# Shaping an antibody against a CHC2 zinc finger

The target was a CHC2-type zinc finger domain-containing protein from the bacterium Mucilaginibacter. The sequence used may represent just one domain of it.

Target sequence: MSASHSLSPVQADLVRIVSKYVLLEESRRNLKGRCPFHKDQATSLMVSPEKNIFQCFGCGKGGGPVEFVMAIEHKTREEAIQMIAASHA

The binder was an antibody Fv, made of a heavy and a light variable domain.

Starting design: VH: QVQLVQSGAEVKKPGASVKVSCKASGYNFLFGWLHWVRQAPGQGLEWMGWIDPFWGKSNYAQKVQGRVTMTADTSTSTAYMDLRSLRSDDTAVYYCARLDTITLDNVWGQGTTVTVSS VL: DIVMTQTPLSLSVTPGQPASISCKSSQSLLDNVGYTLLYWYLQKPGQPPQLLIYEASNRFSGVPDRFSGSGSGTDFTLKISRVEAEDVGIYYCMQQFISRLTFGQGTKVEIK

Predicted starting complex, target first:
């Protein structure tokens, strides 16, 4: 039973999702990378594994797993939720 | 529903400071930024900066850099904008706003009138 | 910073007639993933701004279909197909392409 359950899209591991698109490096309790949403010449993308949120300090995009998929894949909230659920099944 | 409720009007003399509060409700205060925007009488909207409540980072418009401090108290879900060394041209209505390009939250506080006069 | 330039700065319109407002940005507002981060606001007298158009061409929830936005890159237009009395106020374009937000100067729309 537990092996067939998928995580709630809100609870999905953001680090794993972002890592599909962005090379992340450790920075104290966070991860940092080059933002995929704008022409980032620095490591402006921050990811908190503890709170499961991201924020870009260059362009201002931020949120959780659902918001990241909405932005990176051009999905509605509902589509992003479905996509996350399917990929974690 | 997302709501932003600001502190009341202030009258100040040149050289003084003002601290405007913005109490947020209806969303997770740690998610995303709050922007501060002001509008002088008969003038357009002027962006002042943002505060990130989770990381405690902020960014300020060049025109007010050095005179402004933006902070957040996550325990009360309240953001603050402190503007120092006030001048008469700082007379304006000051707004806090949640402007999110992903969730499309677009919520403005009711505004706080700050009047600076000798 | 990105400069936003609106024209005209003032419009006086006969009720029921169309209105058109231009906004130009000093650089492209198209991001890496295909969003154009240009927004239109209406500020009615004594009120905070309210969102009309997001991402250049999408009407925000509850906005009448007489409002339409168009444009890409650096040149944007807001059109009101038939101006009504409730449309009076100051219209602003705003960019969120970079986190340091900037607004156009505003266009005051009045009924004559």
């Amino acid at each position: 039973m537990s092996a067939s359950h998928s995580l709630s899209p809100v609870q999905a591991d953001l680090v794993r999702i972002v890592s599909k698109y962005v090379l992340l490096e450790e920075s104290r309790r966070n991860l940092k990378g080059r933002c995929p949403f704008h022409k980032d010449q620095a490591t402006s993308l921050m990811v908190s594994p503890e709170k499961n949120i991201f924020q870009c300090f260059g362009c201002g995009k931020g949120g959780g797993p659902v918001e990241f998929v909405m932005a990176i894949e051009h999905k509605t909230r509902e589509e992003a939720i479905q996509m996350i659920a399917a990929s974690h099944a | 529903q997302v709501q932003l409720v600001q502190s009341g009007a202030e009258v100040k003399k040149p050289g003084a400071s003002v601290k405007v509060s913005c109490k947020a409700s209806g969303y997770n205060f740690l998610f995303g930024w709050l922007h501060w925007v002001r509008q002088a009488p008969g003038q357009g909207l002027e962006w002042m900066g943002w505060i990130d409540p989770f990381w405690g980072k902020s960014n300020y418009a060049q025109k007010v850099q050095g005179r402004v401090t933006m902070t957040a108290d996550t325990s009360t879900s309240t953001a603050y904008m402190d503007l120092r060394s006030l001048r008469s041209d700082d007379t304006a209505v000051y707004y806090c706003a949640r402007l999110d390009t992903i969730t499309l939250d677009n919520v403005w506080g009711q505004g706080t009138t700050v009047t600076v006069s000798s | 910073d990105i400069v936003m330039t609106q024209t005209p700065l003032s419009l006086s319109v006969t009720p029921g007639q169309p209105a058109s407002i231009s906004c130009k940005s000093s650089q492209s507002l198209l991001d890496n993933v295909g969003y154009t981060l240009l927004y239109w606001y209406l500020q009615k007298p004594g009120q905070p701004p309210q969102l009309l158009i997001y991402e250049a061409s999408n009407r925000f929830s509850g906005v009448p279909d007489r409002f339409s936005g168009s444009g890409s890159g650096t040149d944007f237009t807001l059109k009101i197909s038939r101006v009504e009395a409730e449309d009076v106020g100051i219209y602003y374009c705003m960019q969120q392409f970079i986190s340091r937000l900037t607004f156009g100067q505003g266009t005051k729309v009045e009924i004559k």

Residues are numbered sequentially along each chain, without an antibody numbering scheme. All structures and binding outcomes here were predicted from computer models, and none was measured.

The site ran across the target's strands, past I53 and Q55, through a loop carrying F57, G58 and C59, and on to K61. The heavy chain covered much of this surface and reached target helix residues E67, M70 and A71. The light chain met the target around F37, G58 and H74. Each variant was built from and compared with the best design so far, called the parent.

## 1. Heavy W55F/light F97L

Heavy W55F/light F97L was predicted to bind far better than the starting design. In CDR-H2, heavy W55 had lain against target M46, V47, S48, I53, Q55 and F57. The smaller phenylalanine kept M46, S48, Q55 and F57. In CDR-L3, light F97 had only grazed target C59, and leucine grazed H38 and C59.

A compact ring may have fitted the strand surface more comfortably, but the contacts did not clearly explain the gain, and neither edit was tested alone. Both were carried forward.

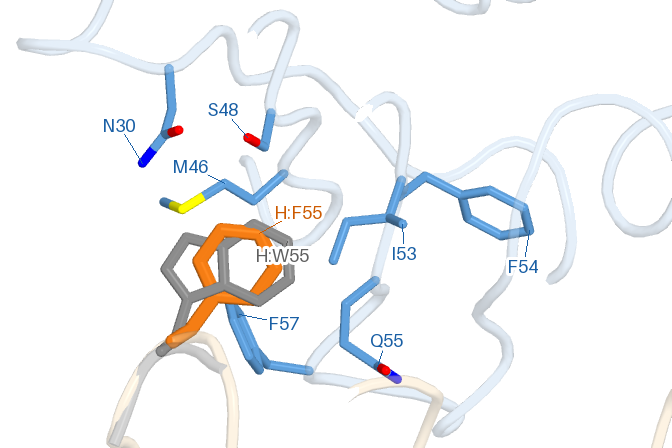
Heavy W55F, with the old side chain in gray, the new in orange and target residues including M46, S48, Q55 and F57 in blue. Here and below, any dashes link polar atoms that lie close in one sampled model; the text goes by what most predictions agree on, which may be fewer bonds.

## 2. Heavy F55M/heavy T103D/light V33Q

Heavy F55M/heavy T103D/light V33Q scored far below the parent, and no reliable complex emerged. Methionine replaced the flat ring lying on target M46 and F57 with a flexible chain, while glutamine put a polar group where light V33 had met target F37. Heavy T103 had sat at the fringe, near target E67 and R77, so aspartate faced mixed charges. Lost hydrophobic packing was a plausible cause.

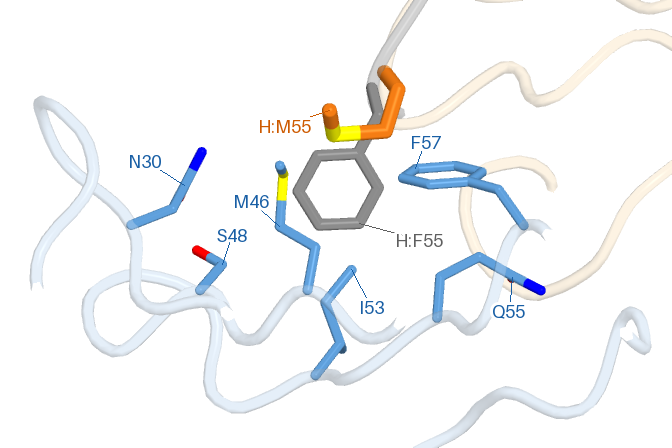
Heavy F55M on the parent's pose, beside target M46, S48, Q55 and F57.

## 3. Heavy G32A/light D31P

Heavy G32A/light D31P was expected to hurt binding badly. Heavy G32 had brushed target Q55. Light D31, which formed a salt bridge with target K61 in the starting design, only skimmed K61 and F37 in this parent. The variant could not be placed with confidence. Replacing glycine and introducing proline both restrict the backbone, so either CDR1 loop may have changed shape.

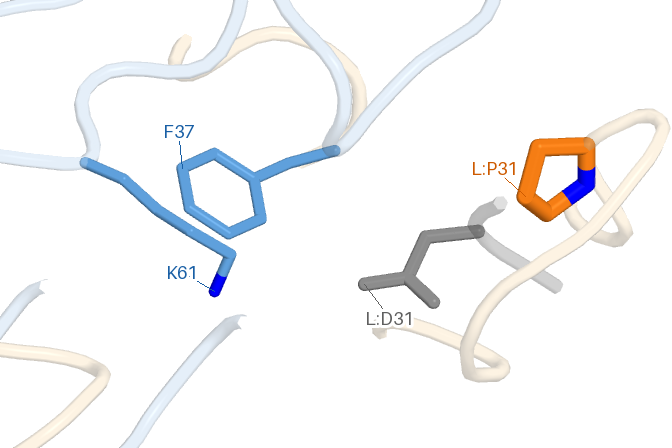
Light D31P on the parent's pose, near target F37 and K61.

## 4. Heavy W33S/heavy F55I/light L97W

The predicted effect of heavy W33S/heavy F55I/light L97W was strongly negative, leaving the binding mode uncertain. Serine removed the large ring that had covered target Q55, F57 and G60. Isoleucine took a second aromatic away from Q55 and F57, and tryptophan added bulk near target H38 and C59. Stripping both rings from one patch may have been too costly.

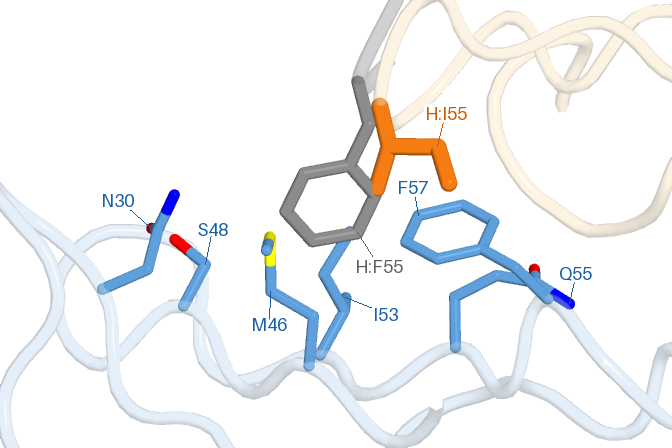
Heavy F55I on the parent's pose, among target M46, S48, Q55 and F57.

## 5. Heavy I102S/light N32W

Heavy I102S/light N32W was predicted to weaken binding greatly, and gave no dependable pose. In CDR-H3, heavy I102 had nestled against target K61, E67, M70 and A71, a space that small, polar serine would probably fill poorly. Light N32 had hydrogen-bonded to the backbone of target F37 and H38, an approach perhaps too close for tryptophan.

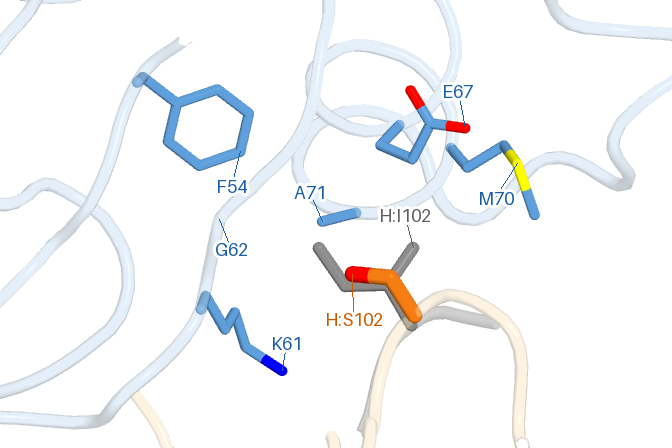
Heavy I102S on the parent's pose, facing target K61, E67, M70 and A71.

## 6. Heavy W33L/light N32S/light I98T

Heavy W33L/light N32S/light I98T scored above the parent. Heavy L33 kept tryptophan's contacts with target Q55 and G60 but gave up F57. Light S32 preserved the packing on target F37 and H38 and the backbone bond to F37, while its other hydrogen bond moved from the backbone of H38 to that of K39. Light T98, like isoleucine, only brushed target G58 and C59.

Elsewhere, heavy L30, F31 and F55 gained packing on target I53, E67 and N30 respectively, and light S99 lost its packing on target C59. The smaller side chains may together have let the loops settle differently. All three edits were kept.

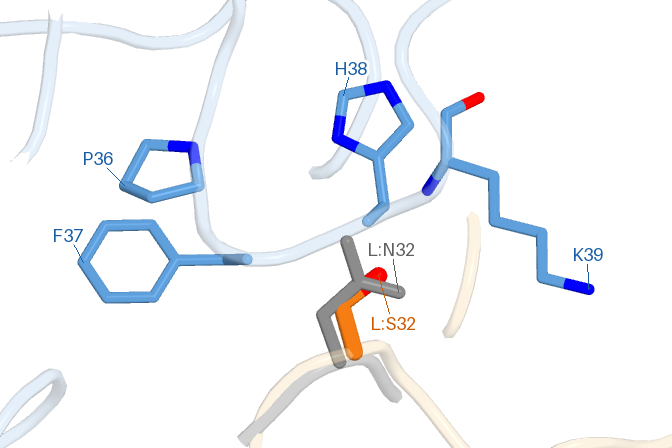
Light N32S beside target P36, F37, H38 and K39.

## 7. Heavy G32R/light S32T/light L97F

Heavy G32R/light S32T/light L97F was predicted to bind far worse than the new parent, with no trustworthy complex. Arginine put a long, charged chain where glycine had just reached target Q55 and G62. Threonine added a methyl group against the target's F37 to K39 loop, and phenylalanine restored the original ring near target C59. Crowding was a possible cause, though its source could not be isolated.

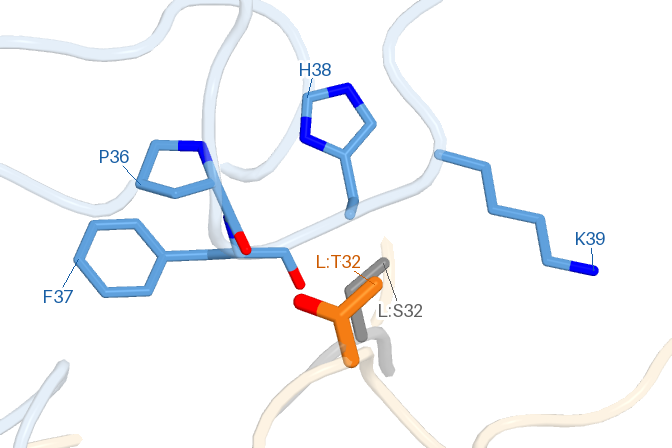
Light S32T on the parent's pose, next to target F37, H38 and K39.

## 8. Heavy F31H/heavy T101Q

For heavy F31H/heavy T101Q, the predicted effect was large and negative. Heavy F31 had spread over target I53, G63, G64 and E67, whereas the more polar histidine reached only I53 and G63. Heavy Q101 retained threonine's hydrogen bond to target K61 and added one to the C59 backbone. Meanwhile heavy L30, L33 and F55 lost packing on target I53, G60 and V47 respectively. The extra hydrogen bond apparently could not make up for the looser fit.

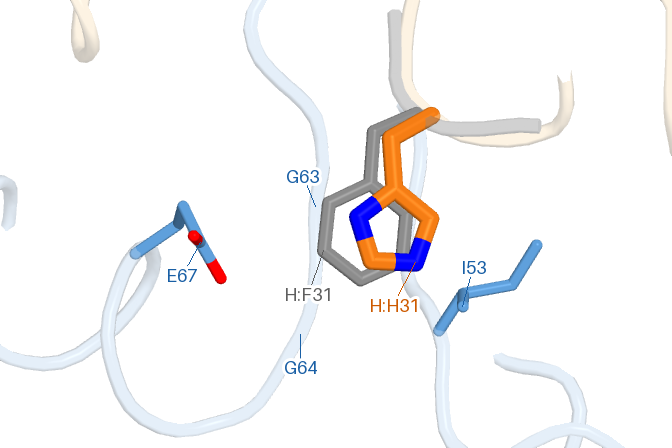
Heavy F31H with target I53, G63, G64 and E67.

## 9. Heavy D52I/light Y35N/light L97Y

Heavy D52I/light Y35N/light L97Y scored about level with the parent and was not kept. Heavy D52 had rested on target F57, and isoleucine reached Q55 as well. Light Y35 had hydrogen-bonded to target H74 and the A71 backbone, but the shorter asparagine hardly reached H74. Light Y97 went beyond leucine's glancing contacts, meeting target H38 and bonding to the K39 backbone.

Light S32 and V33 also gained contacts, while heavy L30, L33 and F55 lost some. Gains and losses may have cancelled, so no single edit could be called neutral.

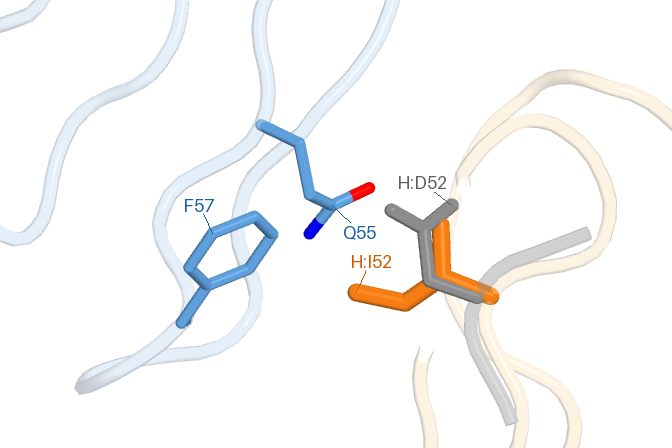
Heavy D52I beside target Q55 and F57.

## 10. Heavy G32R/heavy F54I/heavy D100F

Heavy G32R/heavy F54I/heavy D100F was expected to hurt severely, and its placement was unresolved. Isoleucine removed the ring that had lain across target S48, K51 and I53. Arginine and phenylalanine both added bulk near target G62, which the parent's residues had only skimmed. Lost packing, crowding or both could have been responsible.

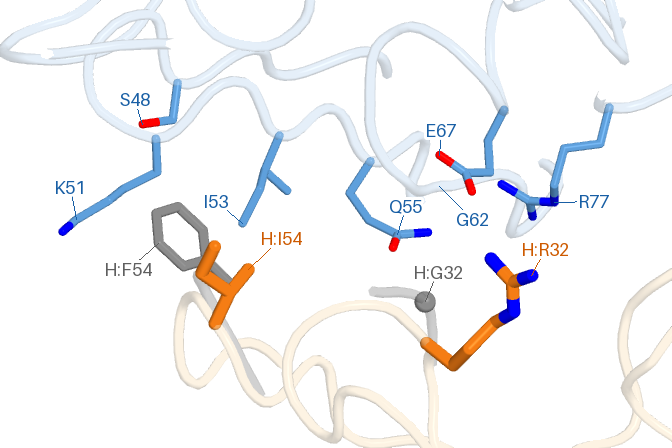
Heavy F54I/heavy G32R on the parent's pose, with target S48, K51, I53, Q55 and G62.

## 11. Light V33Y

Light V33Y alone was predicted to weaken binding sharply. In CDR-L1, valine had leaned on target F37 while its backbone hydrogen-bonded to target H74. With tyrosine, no convincing complex formed. The space between those target residues probably suited a short hydrophobic side chain, an idea also consistent with the glutamine in variant 2.

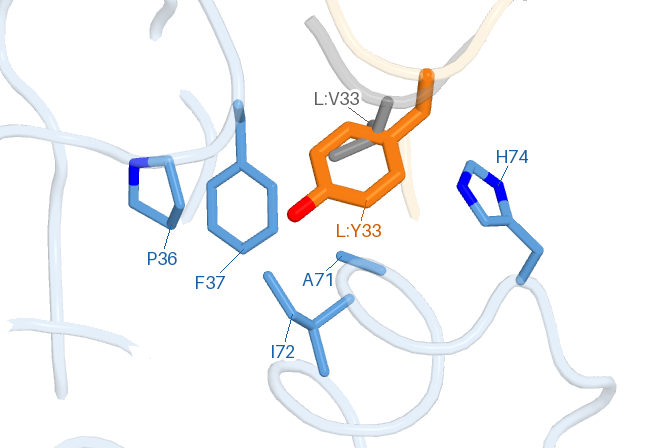
Light V33Y near target P36, F37, A71, I72 and H74.

## 12. Heavy I102K/light S99M

Heavy I102K/light S99M scored far below the parent and lacked a reliable pose. Lysine brought a positive charge beside target K61 and onto the nonpolar M70 and A71 surface that isoleucine had covered. Light S99 had hydrogen-bonded to the backbone of target F57 and G58, and methionine had no hydroxyl to offer that loop. Either mismatch might have been enough.

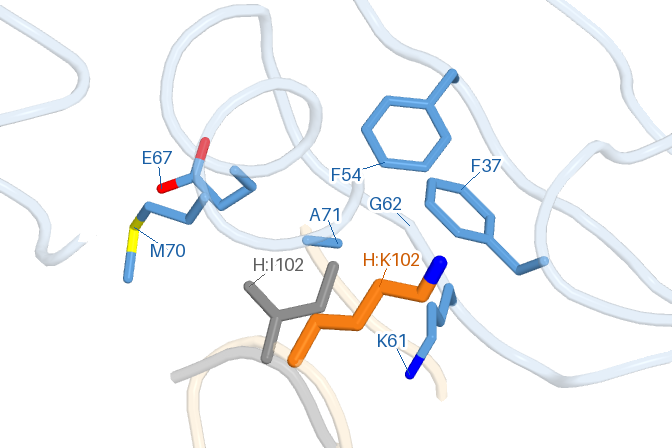
Heavy I102K on the parent's pose, among target K61, E67, M70 and A71.

## 13. Heavy G32L/heavy D100S

Heavy G32L/heavy D100S was predicted to bind much worse, with no well-defined complex. Both original residues had made only marginal contact with target G62, and the glycine with Q55 too, so lost contacts explained little. Leucine may have lacked room, or aspartate may have helped shape CDR-H3.

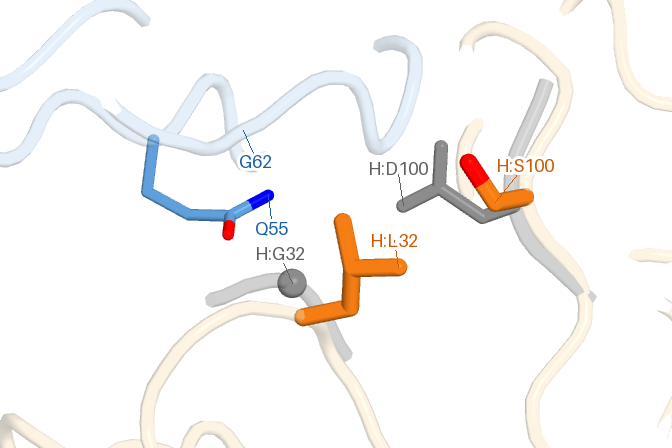
Heavy G32L/heavy D100S on the parent's pose, near target Q55 and G62.

## 14. Heavy D100Y

Heavy D100Y had a strongly negative predicted effect. Aspartate had grazed target G62, but tyrosine lay against target Y21 and E73, outside the parent's site. This suggested that the binder had shifted on the target, perhaps because the original arrangement needed a short, acidic residue here. New contacts did not amount to a better interface.

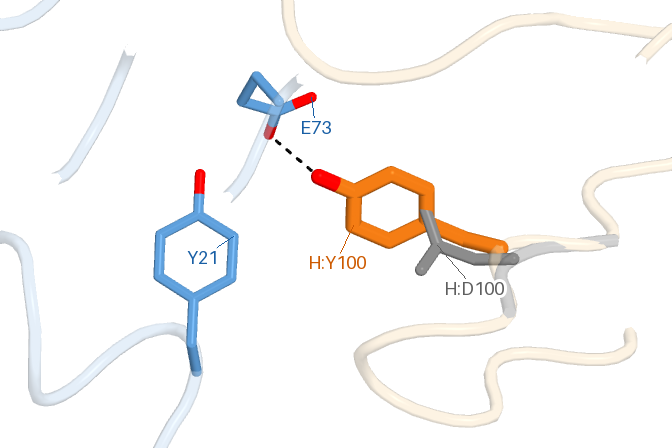
Heavy D100Y with target Y21 and E73, the parent laid onto the variant's pose.

## 15. Heavy L99N

Heavy L99N left predicted binding essentially unchanged, and the parent stayed. Neither leucine nor asparagine made a lasting contact with the target from this CDR-H3 position, which probably explained why a swap from nonpolar to polar mattered so little.

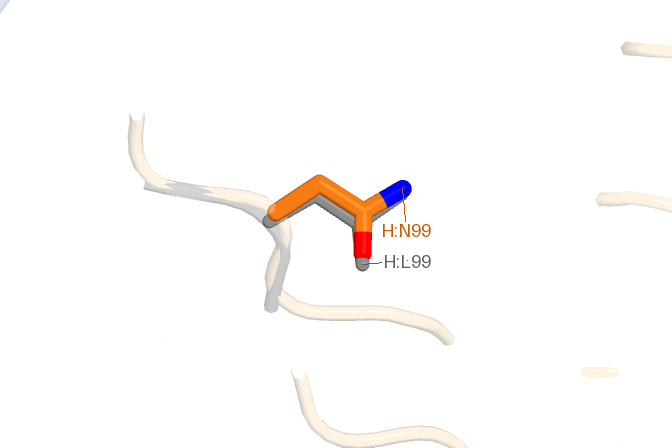
Heavy L99N, with no target residue near enough to be drawn.

## 16. Light T98F

Light T98F was expected to hurt considerably. Threonine had only brushed target G58 and C59, yet the variant could not be positioned reliably. Isoleucine had been accommodated here earlier, so the ring's size was a likelier problem than its hydrophobicity. It may have disturbed neighboring light S99 and its bonds to the target backbone.

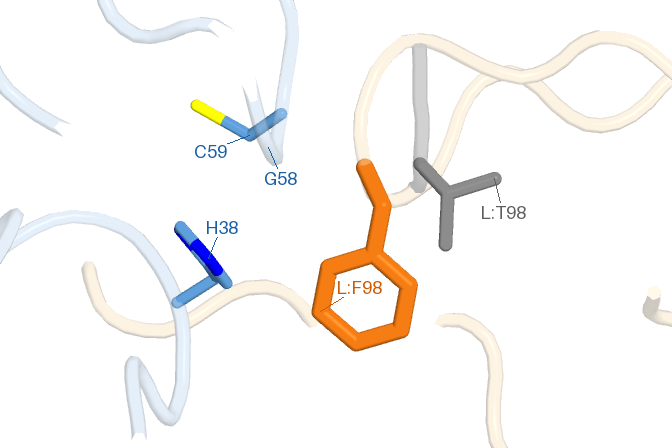
Light T98F on the parent's pose, beside target H38, G58 and C59.

## 17. Heavy L30I/heavy L33Y/light Y35M

Heavy L30I/heavy L33Y/light Y35M scored far below the parent, and its pose was uncertain. Isoleucine shifted a branch point against target I53, and tyrosine put a polar-tipped ring where leucine had met target Q55 and G60. Bulk alone was a weak explanation there, since tryptophan had once fitted. Methionine removed the ring and hydroxyl that had engaged target H74 and A71, though variant 9 had lost those without an overall penalty. The cause remained unclear.

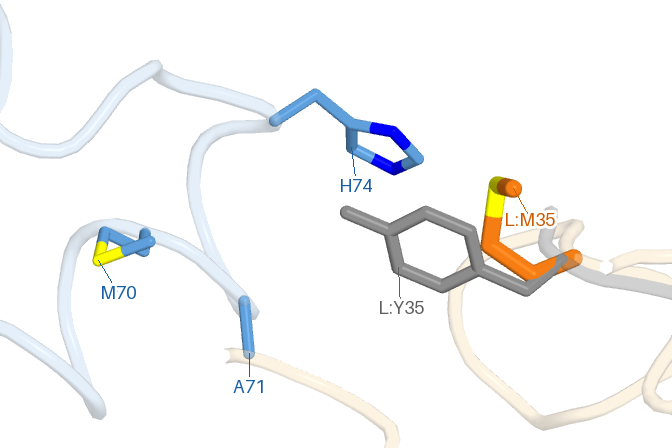
Light Y35M on the parent's pose, near target M70, A71 and H74.

## 18. Heavy D52S

Heavy D52S was predicted to strengthen binding and was kept. Aspartate had pressed against target F57, whereas serine only lightly touched F57 and Q55. The backbone of heavy G32 gained a hydrogen bond to target Q55, while heavy F55 lost packing on target N30 and V47.

Burying a carboxylate against a nonpolar ring is costly, so serine may have relieved that cost while leaving room for target Q55. Isoleucine had also removed the charge in variant 9, but it was bulkier and came with other edits.

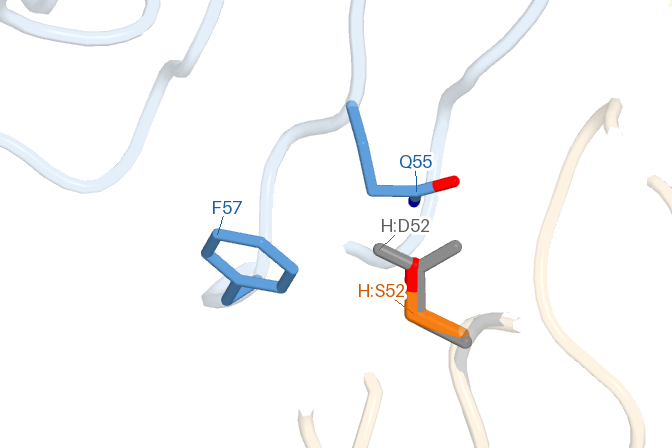
Heavy D52S next to target Q55 and F57.

## The resulting design

Variant 18 was the best design, with a confidently modelled interface and far better predicted binding than the start. It carried heavy W33L/D52S/W55F and light N32S/F97L/I98T.

Final design: VH: QVQLVQSGAEVKKPGASVKVSCKASGYNFLFGLLHWVRQAPGQGLEWMGWISPFFGKSNYAQKVQGRVTMTADTSTSTAYMDLRSLRSDDTAVYYCARLDTITLDNVWGQGTTVTVSS VL: DIVMTQTPLSLSVTPGQPASISCKSSQSLLDSVGYTLLYWYLQKPGQPPQLLIYEASNRFSGVPDRFSGSGSGTDFTLKISRVEAEDVGIYYCMQQLTSRLTFGQGTKVEIK

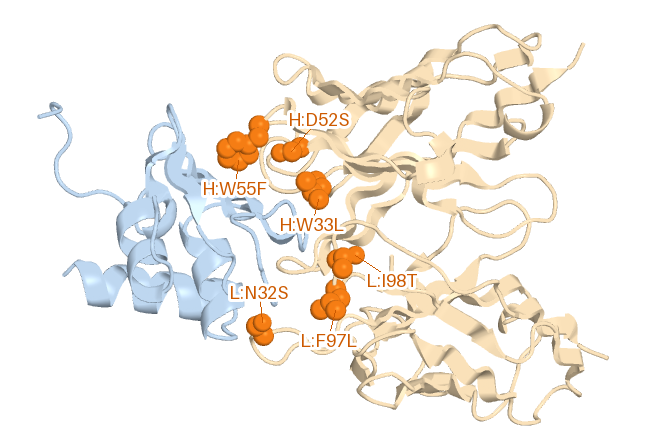
The whole final complex, with the target in pale blue, the binder in pale orange and side chains that differ from the start as orange spheres.

## What this target wants from a binder

Along the target's strands, the predictions favored hydrophobic cover: phenylalanines at heavy 31, 54 and 55, and leucines at heavy 30 and 33. Beside target F57, which heavy W50 and K57 also contacted, they favored small, uncharged serine at heavy 52. Heavy T101 supplied a hydrogen bond to target K61, and nonpolar heavy I102 covered the helix at target M70 and A71.

On the light chain, the favored design placed serines at 32 and 99 to bond with the target's loop backbones, a compact valine at 33 against target F37, and a tyrosine at 35 against target H74.

The clearest things to avoid were large aromatics at light 33, light 98 and heavy 100, each predicted to be very damaging alone. Every variant that replaced heavy G32 or made heavy I102 polar also fared much worse, although those lessons, like most of the others, came from combined edits. Overall, the predictions favored hydrophobic side chains on the target's strands and helix, and small ones wherever the two backbones came close.